Mutating an antibody Fv against a DUF2795 protein

The target was a DUF2795 domain-containing protein from Microbacteriaceae, possibly just one domain of it: MTTVITDDISTNPALDVFLSTMEYPATRYDLVREAARDGLGSEELAALAALPDQSYEGGWYVRRQLARNGRIASAQRELVGA

The starting antibody Fv was: VH: QVQLVQSGAEVKKPGSSVKVSCKASGGTSSNDIYSWVRQAPGQGLEWMGWIHLKYGTTNYAQKFQGRVIITADESSNTAYMELNSLKSEDTAVYYCAKKSDRYPPSSSDTYSYGIIIWGQGTMVTVSS VL: DIVLTQTPLSLPVSLGDQASISCRSSQSLVHSDGNTFLHWYLQKPGQSPKLLIYKVSYRYSGVPDRFSGSGSGTDFTLKISRVEAEDLGVYFCSQRGQGYRITFGAGTKLELK

Predicted complex (target, then binder):
């Protein structure tokens, strides 16, 4: 029986590919630096730069934090826009 | 517990092509990178390229650029490697391999670091 | 692509000996901020390769402390302080560069005299 990990968190395609190519553990600084070297755009770099400054043990942990940041940012925009 | 199961051995004539499959099971992710590595009898390892399962993005070793085509089928968690214009020096065991990412278990914080998980290998013999 | 040159290609030993295997790269493997993605694998007869040392000097989980890695720039070394029977096989260095491009050394066969 074949299974897929149930928490397949995704972000944009360029960032997803990049996060899959990283060596872990990696800090926020490591992620931003390597993403810039790989030529990711300003949106991707900004998303990585907004991460909490900690050691990330794998791509899943980075993707989960990016998703959480997105939910927090969306909630703030809705509050202000009202 | 991730397993990579490859298709069976093949015997090919020079000038033909071969396509090897690699099916992943046991806790895989659509964001996984699958690499292909070959080893001629009694020789070392040669990295051929990788594919991102979900997006199909590839990166090929320069030696194989133009002769190798790596593809994937996300729905079946299967990667494929096709090598064209086969020559006798392409006789080798072909391995698929993937990086293992860390995921939290529901009941503990145990970890594994990213590693390359290897398939069992597929022998491809090219002879007249 | 980066070429990794291993020496020796064959290393005959007696059990209990110290063993030393060299890997030299055609270019510096130092990335920005000093990261070096130089890894060592052991392949036992009839098996797929297994990760032994990652990032020059870090032992993978379950790898005994008799294995140590060192080096920088272009010159890297794997040492086994006291060779045991389960250590016999072929050792490969590998590097991972930008874009997750991988190359391997030719291998060093650790074998009994």
């Amino acid at each position: 029986m074949t299974t897929v990990i149930t928490d397949d968190i995704s972000t944009n395609p360029a960032l997803d590919v990049f996060l899959s190519t990283m060596e872990y553990p990696a800090t926020r600084y490591d992620l931003v630096r390597e993403a810039a070297r790989d030529g990711l755009g300003s949106e991707e770099l900004a998303a990585l730069a907004a991460l909490p400054d900690q050691s990330y043990e794998g791509g899943w942990y980075v993707r989960r934090q990016l998703a959480r940041n997105g939910r927090i940012a969306s909630a703030q925009r809705e509050l202000v826009g009202a | 517990q991730v397993q990579l199961v490859q298709s069976g051995a093949e015997v090919k004539k020079p000038g033909s092509s071969v396509k090897v499959s690699c099916k992943a099971s046991g806790g895989t992710s659509s964001n996984d990178i699958y690499s292909w590595v070959r080893q001629a009898p009694g020789q070392g390892l040669e990295w051929m390229g990788w594919i991102h399962l979900k997006y199909g993005t590839t990166n090929y070793a320069q030696k194989f650029q133009g002769r190798v085509i790596i593809t994937a089928d996300e729905s079946s968690n299967t990667a494929y490697m096709e090598l064209n214009s086969l020559k006798s020096e392409d006789t080798a065991v072909y391995y698929c391999a993937k990086k293992s990412d860390r995921y939290p278990p529901s009941s503990s914080d145990t970890y594994s670091y990213g590693i390359i998980i290897w398939g069992q290998g597929t022998m491809v013999t090219v002879s007249s | 692509d980066i070429v990794l040159t291993q020496t020796p290609l064959s290393l005959p030993v007696s059990l209990g000996d110290q063993a030393s295997i060299s890997c030299r790269s055609s270019q510096s493997l130092v990335h920005s901020d000093g990261n070096t993605f130089l890894h060592w694998y052991l392949q036992k007869p009839g098996q797929s390769p297994k990760l032994l040392i990652y990032k020059v000097s870090y032992r993978y989980s379950g790898v005994p402390d008799r294995f140590s890695g060192s080096g920088s720039g272009t010159d890297f070394t794997l040492k086994i302080s006291r060779v045991e029977a389960e250590d016999l096989g072929v050792y490969f260095c590998s590097q991972r560069g930008q874009g997750y491009r991988i190359t391997f050394g030719a291998g060093t066969k650790l074998e009994l005299k």

Binder residues are marked HC (heavy chain) or LC (light chain), numbered sequentially along each chain; unmarked residues are the target's. Every structure and binding effect here was computed, not measured.

The site centered on the helix from Pro13 to Thr21 and the following loop, which carries Glu23. CDR-H2 lay along that helix, CDR-H3 reached Glu57, Trp60 and Tyr61, and the light chain met Glu23 and the charged helix bearing Arg33 and Arg37. Each design was compared with its parent, the best design up to then.

1. With HC K99N + P104F, predicted affinity fell sharply. HC Lys99 had hydrogen-bonded to the backbone of Ser20 and Met22, a reach asparagine probably lacks, and HC Pro104 had rested on Trp60 and Tyr61. No reliable pose emerged, so neither mutation could be singled out.

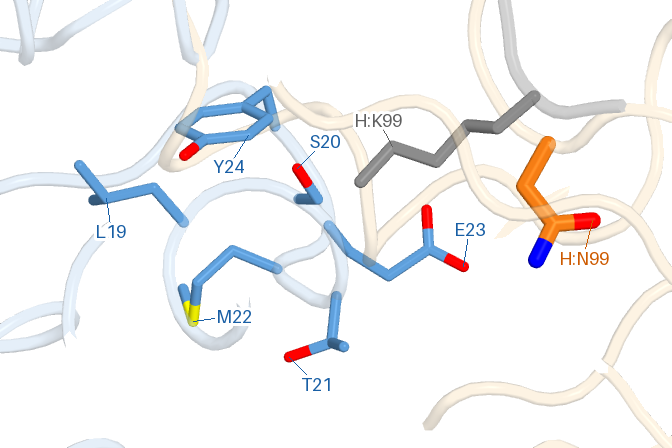
HC K99N on the parent's pose near Ser20 and Met22, with old side chains gray, new ones orange and target residues blue. The close-ups each come from a single predicted structure, whose polar contacts are dashed; some don't hold up in repeat predictions, and the text doesn't count them.

2. HC T28D + LC N35A scored below the parent. HC position 28 made no lasting contact either way, while LC Ala35 gave up the asparagine's light touch on Asp30 and Arg33. Elsewhere, HC Lys54 gained a salt bridge to Asp16, but HC Arg102 lost its bridge to Glu57, which may have mattered more.

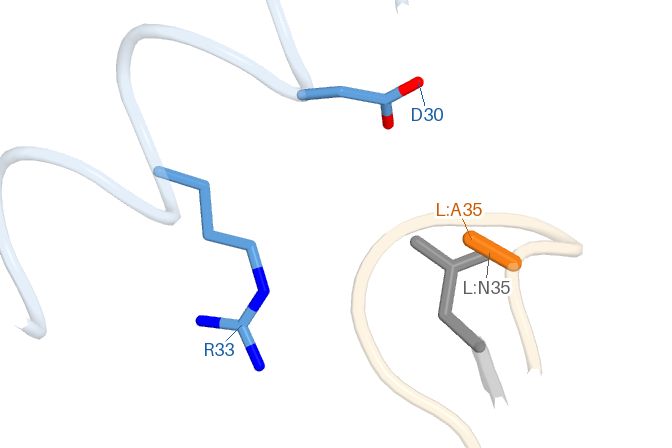
LC N35A beside Asp30 and Arg33.

3. HC T28L + N31H + P104I + LC S32W was expected to be a much weaker binder. In the parent, HC Asn31 had met Ser20 and Arg63, and LC Ser32 had hydrogen-bonded to Arg33. Tryptophan may have crowded that polar spot, and isoleucine lacks proline's loop-stiffening ring, but the model gave no dependable pose to check.

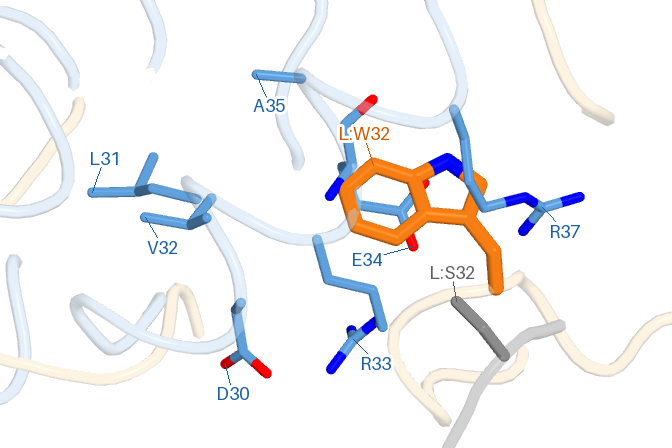
LC S32W on the parent's pose near Arg33, Glu34 and Arg37.

4. Predicted affinity decreased steeply for HC Y55E + P104Y + Y111P + I115K. HC Tyr55 had covered Pro13, Asp16 and Val17 and hydrogen-bonded to Asp16, which glutamate would probably repel. The CDR-H3 mutations also replaced residues lying against Glu57, Trp60 and Tyr61. The placement of the variant was uncertain.

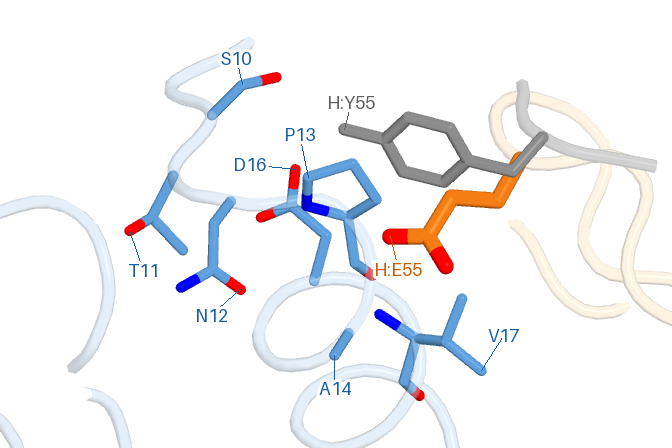
HC Y55E on the parent's pose near Pro13, Asp16 and Val17.

5. HC S29K + I33L + Y55F + T57R was predicted to diminish binding greatly. HC Ile33 had sat against Ser20 and HC Thr57 against Val17. Phenylalanine lacks the hydroxyl for bonding to Asp16, and arginine may have fitted poorly beside the nonpolar Val17, though no trustworthy pose tested either idea.

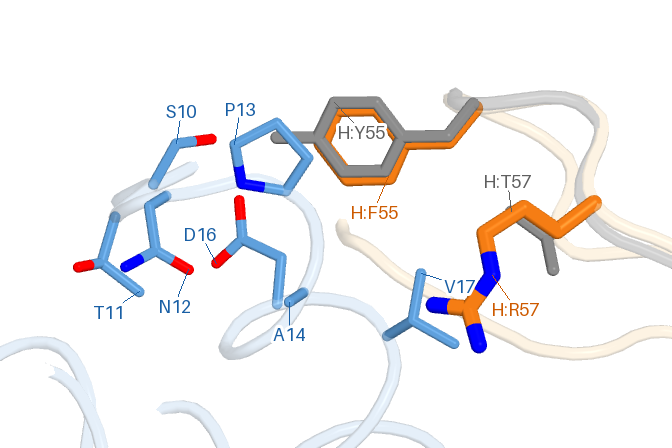
HC Y55F + T57R on the parent's pose near Asp16 and Val17.

6. HC G27D + Y113K + LC S32N + G99E scored far below the parent. The mutations replaced the HC Tyr113 ring on Pro25 and the LC Ser32 that bonded to Arg33. They also put an acid where LC Gly99 had grazed Asp38. Repulsion there was plausible, but the complex could not be modelled with confidence.

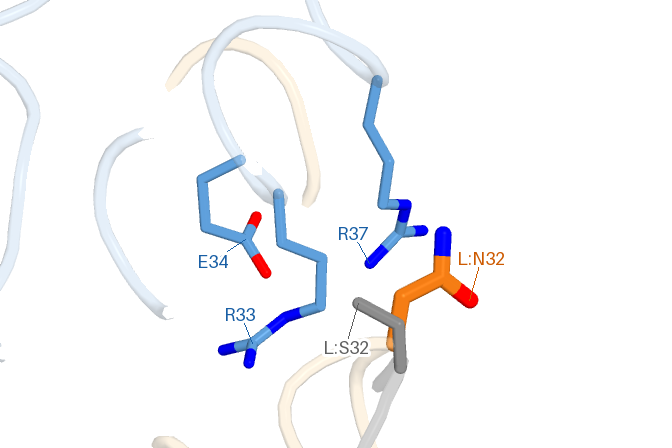
LC S32N on the parent's pose near Arg33, Glu34 and Arg37.

7. For HC N31W + K54Y, predicted affinity fell a long way. HC Asn31 had bonded to Ser20 through its backbone and leaned on Arg63, while HC Lys54 had only brushed Ser10. The variant found no convincing pose, and the old contacts did not explain why.

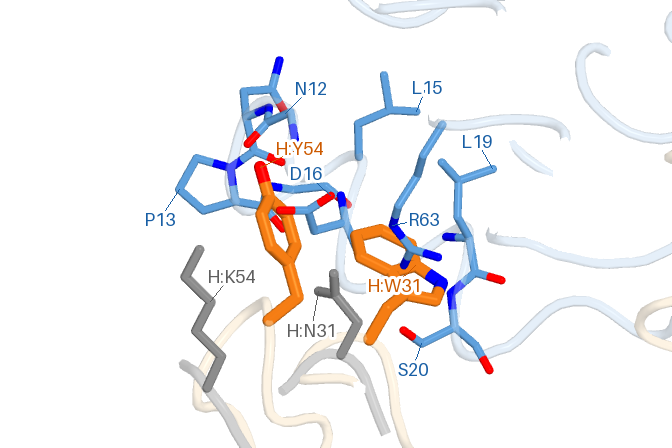
HC N31W + K54Y on the parent's pose near Asp16, Ser20 and Arg63.

8. A much weaker binder was expected from HC K99W + LC R96E. HC Lys99 and LC Arg96 had together hydrogen-bonded to the backbone from Ser20 to Met22. Exposed carbonyls at a helix end generally welcome positive side chains, so removing both, and adding an acid near Glu23, probably cost a central anchor. No pose was reliable.

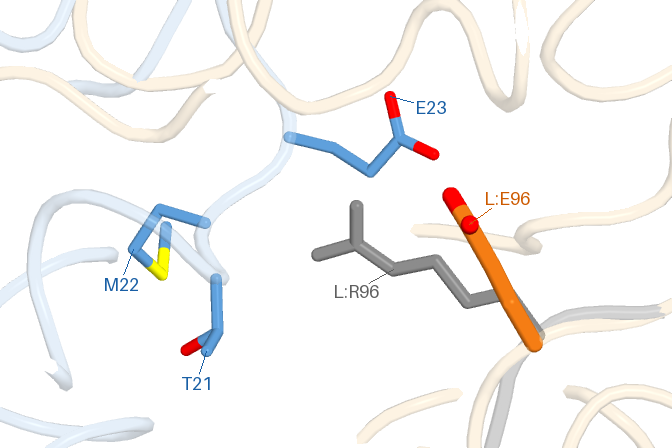
LC R96E on the parent's pose near Thr21, Met22 and Glu23.

9. HC S30H + LC R96L also scored far below the parent, without a credible pose. HC Ser30 had held no stable contact, so suspicion fell on LC position 96. Leucine, like glutamate, could not replace the arginine's hydrogen bond to the Thr21 backbone.

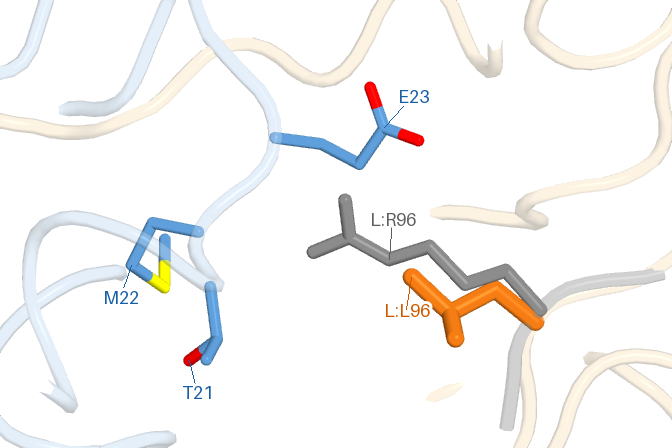
LC R96L on the parent's pose near Thr21, Met22 and Glu23.

10. Predicted affinity decreased heavily with HC Y55D + T57V + R102H + LC S32R. The HC Tyr55 ring gave way to an acid beside Asp16, HC Arg102 was no longer there to pair with Glu57, and LC Arg32 brought a positive charge toward Arg33. Any of these might have hurt, but the pose was too uncertain to tell.

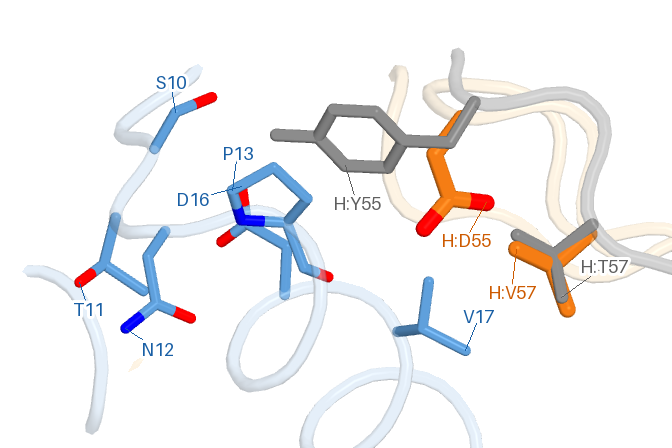
HC Y55D + T57V on the parent's pose near Pro13, Asp16 and Val17.

11. HC Y113H + LC G99M was predicted to boost binding. HC His113 traded the tyrosine's contact with Pro25 for a hydrogen bond to the Tyr24 backbone. Where glycine had scarcely reached Asp38, LC Met99 packed against it and bonded to it through its own backbone. HC Lys54 also gained a salt bridge to Asp16. The credit could not be divided, and both mutations passed into the new parent.

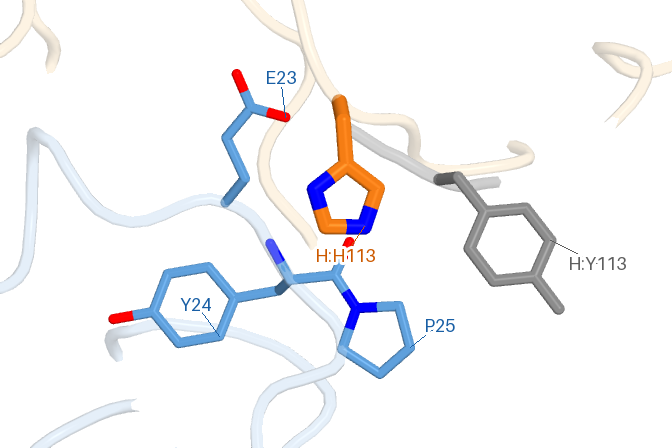
HC Y113H near Glu23, Tyr24 and Pro25, with the parent laid onto the new pose.

12. LC D33N + M99K left predicted affinity about unchanged. LC Asn33 exchanged the aspartate's contact with Tyr29 for a hydrogen bond to Asp30. LC Lys99 kept methionine's contacts with Asp38 without forming a salt bridge, suggesting that a long side chain mattered more there than a positive charge. The parent was retained.

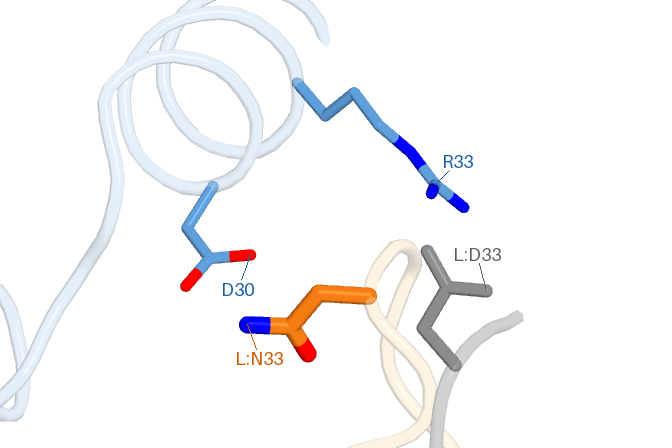
LC D33N near Asp30 and Arg33, with the parent laid onto the new pose.

13. Predicted affinity rose with HC N31Y + LC D33N + F37Y + M99K. HC Tyr31 kept the Ser20 bond and Arg63 contact, added packing on Asp7 and Asp16, and hydrogen-bonded to the Ile9 backbone. LC Tyr37 stayed on Glu23 but left Glu34, LC Asn33 bonded to Asp30 amid Tyr29, Arg33 and Glu34, and LC Lys99 lay against Asp38. CDR-H3 also gained contacts with Tyr24, Glu57 and Gly58. Since LC D33N + M99K alone had been neutral, the gain probably involved one or both tyrosines. All four mutations were carried forward.

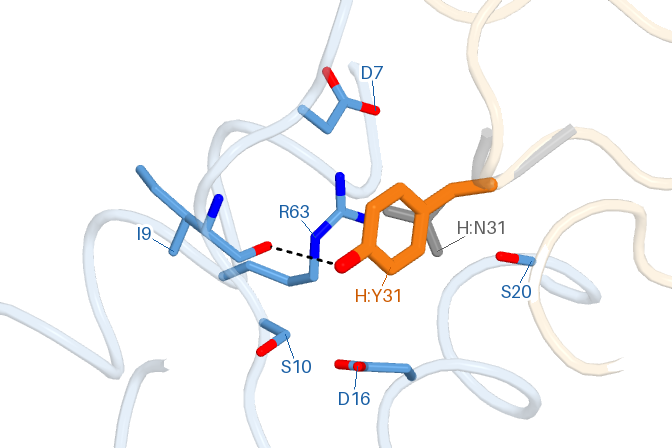
HC N31Y near Asp7, Ile9, Asp16 and Arg63, with the parent laid onto the new pose.

14. HC G26D + LC Y37K scored below the new parent. HC position 26 stayed clear of the target, and LC Lys37 touched Glu23 without making a salt bridge. The pose shifted, costing HC Lys99 its bond to Met22 and HC Asp101 its contacts with Tyr24 and Gly58. Opposite charge was apparently no substitute for the ring.

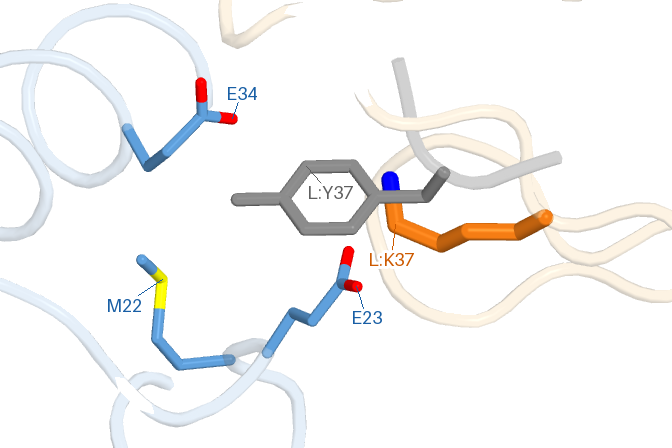
LC Y37K beside Met22, Glu23 and Glu34.

15. HC Y55V + LC Y100L was expected to be a weaker binder. HC Val55 still touched Pro13 and Val17 but lost both the packing and the hydrogen bond at Asp16, while LC Leu100 stayed on Thr21. CDR-H3 lost contacts with Tyr24, Glu57 and Gly58, and a new salt bridge from LC Arg96 to Glu23 evidently did not compensate.

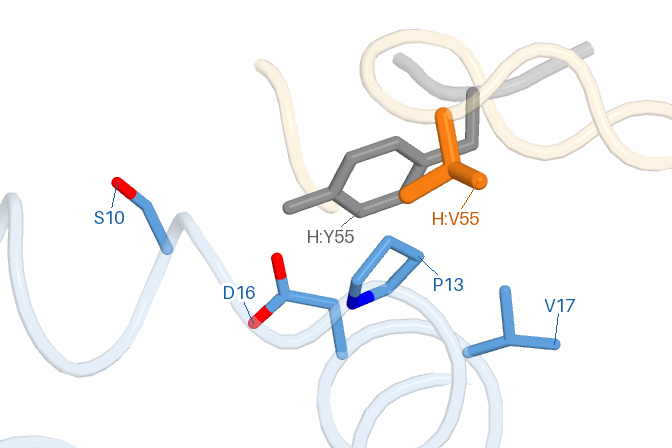
HC Y55V beside Pro13, Asp16 and Val17.

16. The reversions HC H113Y + LC N33D scored about level with the parent, which was kept. HC Tyr113 still lay on Glu23 and Tyr24, swapping histidine's bond to Glu23 for one to the Pro25 backbone. LC Asp33 bonded to Tyr29 instead of Asp30. Both positions seemed to accept either residue, unless opposing effects cancelled.

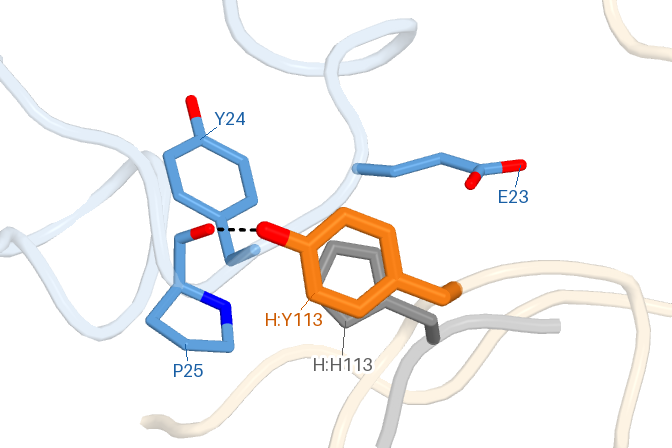
HC H113Y beside Glu23, Tyr24 and Pro25.

17. Predicted affinity fell sharply with HC Y31N + LC N33D + K99G + Y100F. HC Asn31 lost the reach to Asp7, Ile9 and Asp16, and LC Gly99 hardly met Asp38. LC Phe100 remained on Thr21, but the pose moved and LC Asp33 sat near the like-charged Asp30. As that aspartate had been tolerated in design 16, the other mutations probably contributed.

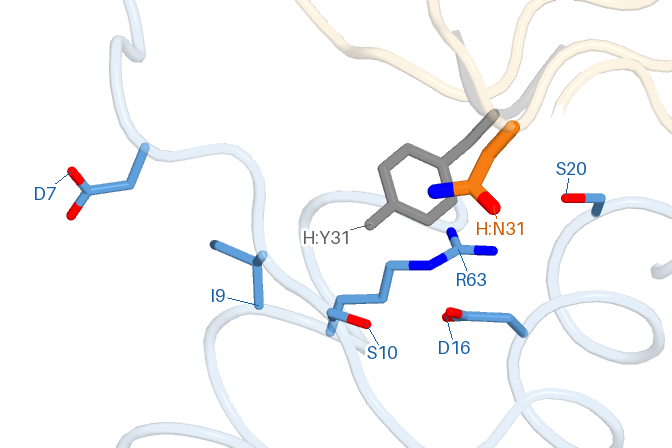
HC Y31N beside Asp7, Ile9, Asp16 and Arg63.

18. HC S30V + LC Y37E was predicted to diminish binding severely. HC position 30 only skimmed Ile5 either way, but LC Glu37 placed a negative charge next to Glu23, the likelier cause. The pose shifted, HC Tyr31 lost Asp7 and Ile9, and HC Lys99 lost its bond to Ser20.

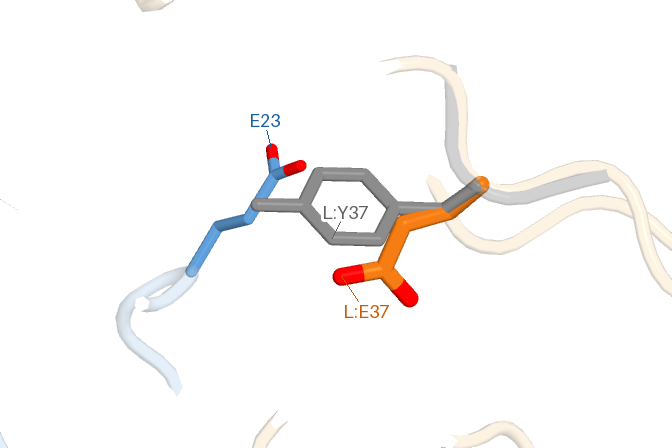
LC Y37E near Glu23, with the parent laid onto the new pose.

The best overall was design 13, which scored above the start and had a confidently predicted interface. It carried HC N31Y + Y113H + LC D33N + F37Y + G99K: VH: QVQLVQSGAEVKKPGSSVKVSCKASGGTSSYDIYSWVRQAPGQGLEWMGWIHLKYGTTNYAQKFQGRVIITADESSNTAYMELNSLKSEDTAVYYCAKKSDRYPPSSSDTYSHGIIIWGQGTMVTVSS VL: DIVLTQTPLSLPVSLGDQASISCRSSQSLVHSNGNTYLHWYLQKPGQSPKLLIYKVSYRYSGVPDRFSGSGSGTDFTLKISRVEAEDLGVYFCSQRGQKYRITFGAGTKLELK

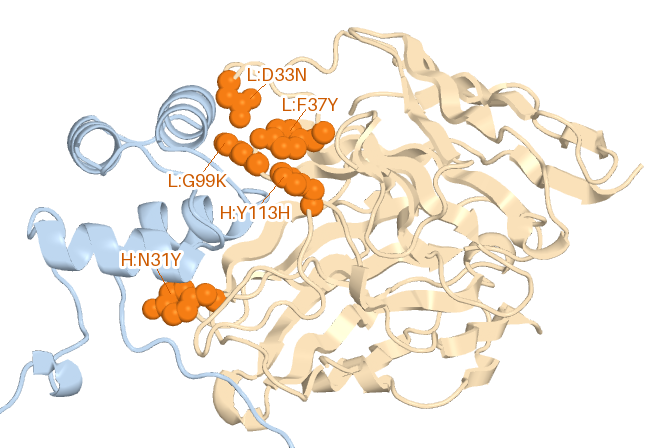
The whole final complex, with the target pale blue, the binder pale orange and side chains that differ from the start as orange spheres.

What did this target want? Mutations always came in groups, so each lesson was an inference. The predictions favored long, positive hydrogen-bond donors, HC Lys99 and LC Arg96, at the backbone from Ser20 to Met22. They favored tyrosine at HC 55 over Pro13, Asp16 and Val17, and at HC 31 reaching toward Asp7 and Ile9; designs with histidine or tryptophan at HC 31 fared badly. They also favored HC Arg102 paired with Glu57, HC Pro104 against Trp60 and Tyr61, and a neutral aromatic at LC 37 on Glu23. At the edge, methionine or lysine suited LC 99 beside Asp38, and there was latitude for histidine or tyrosine at HC 113 and asparagine or aspartate at LC 33.

The predictions disfavored acids at HC 55 and LC 37, 96 and 99, all facing target acids, as well as larger replacements for HC Pro104 or LC Ser32. Above all, they favored keeping the central anchors intact while extending contacts around the rim.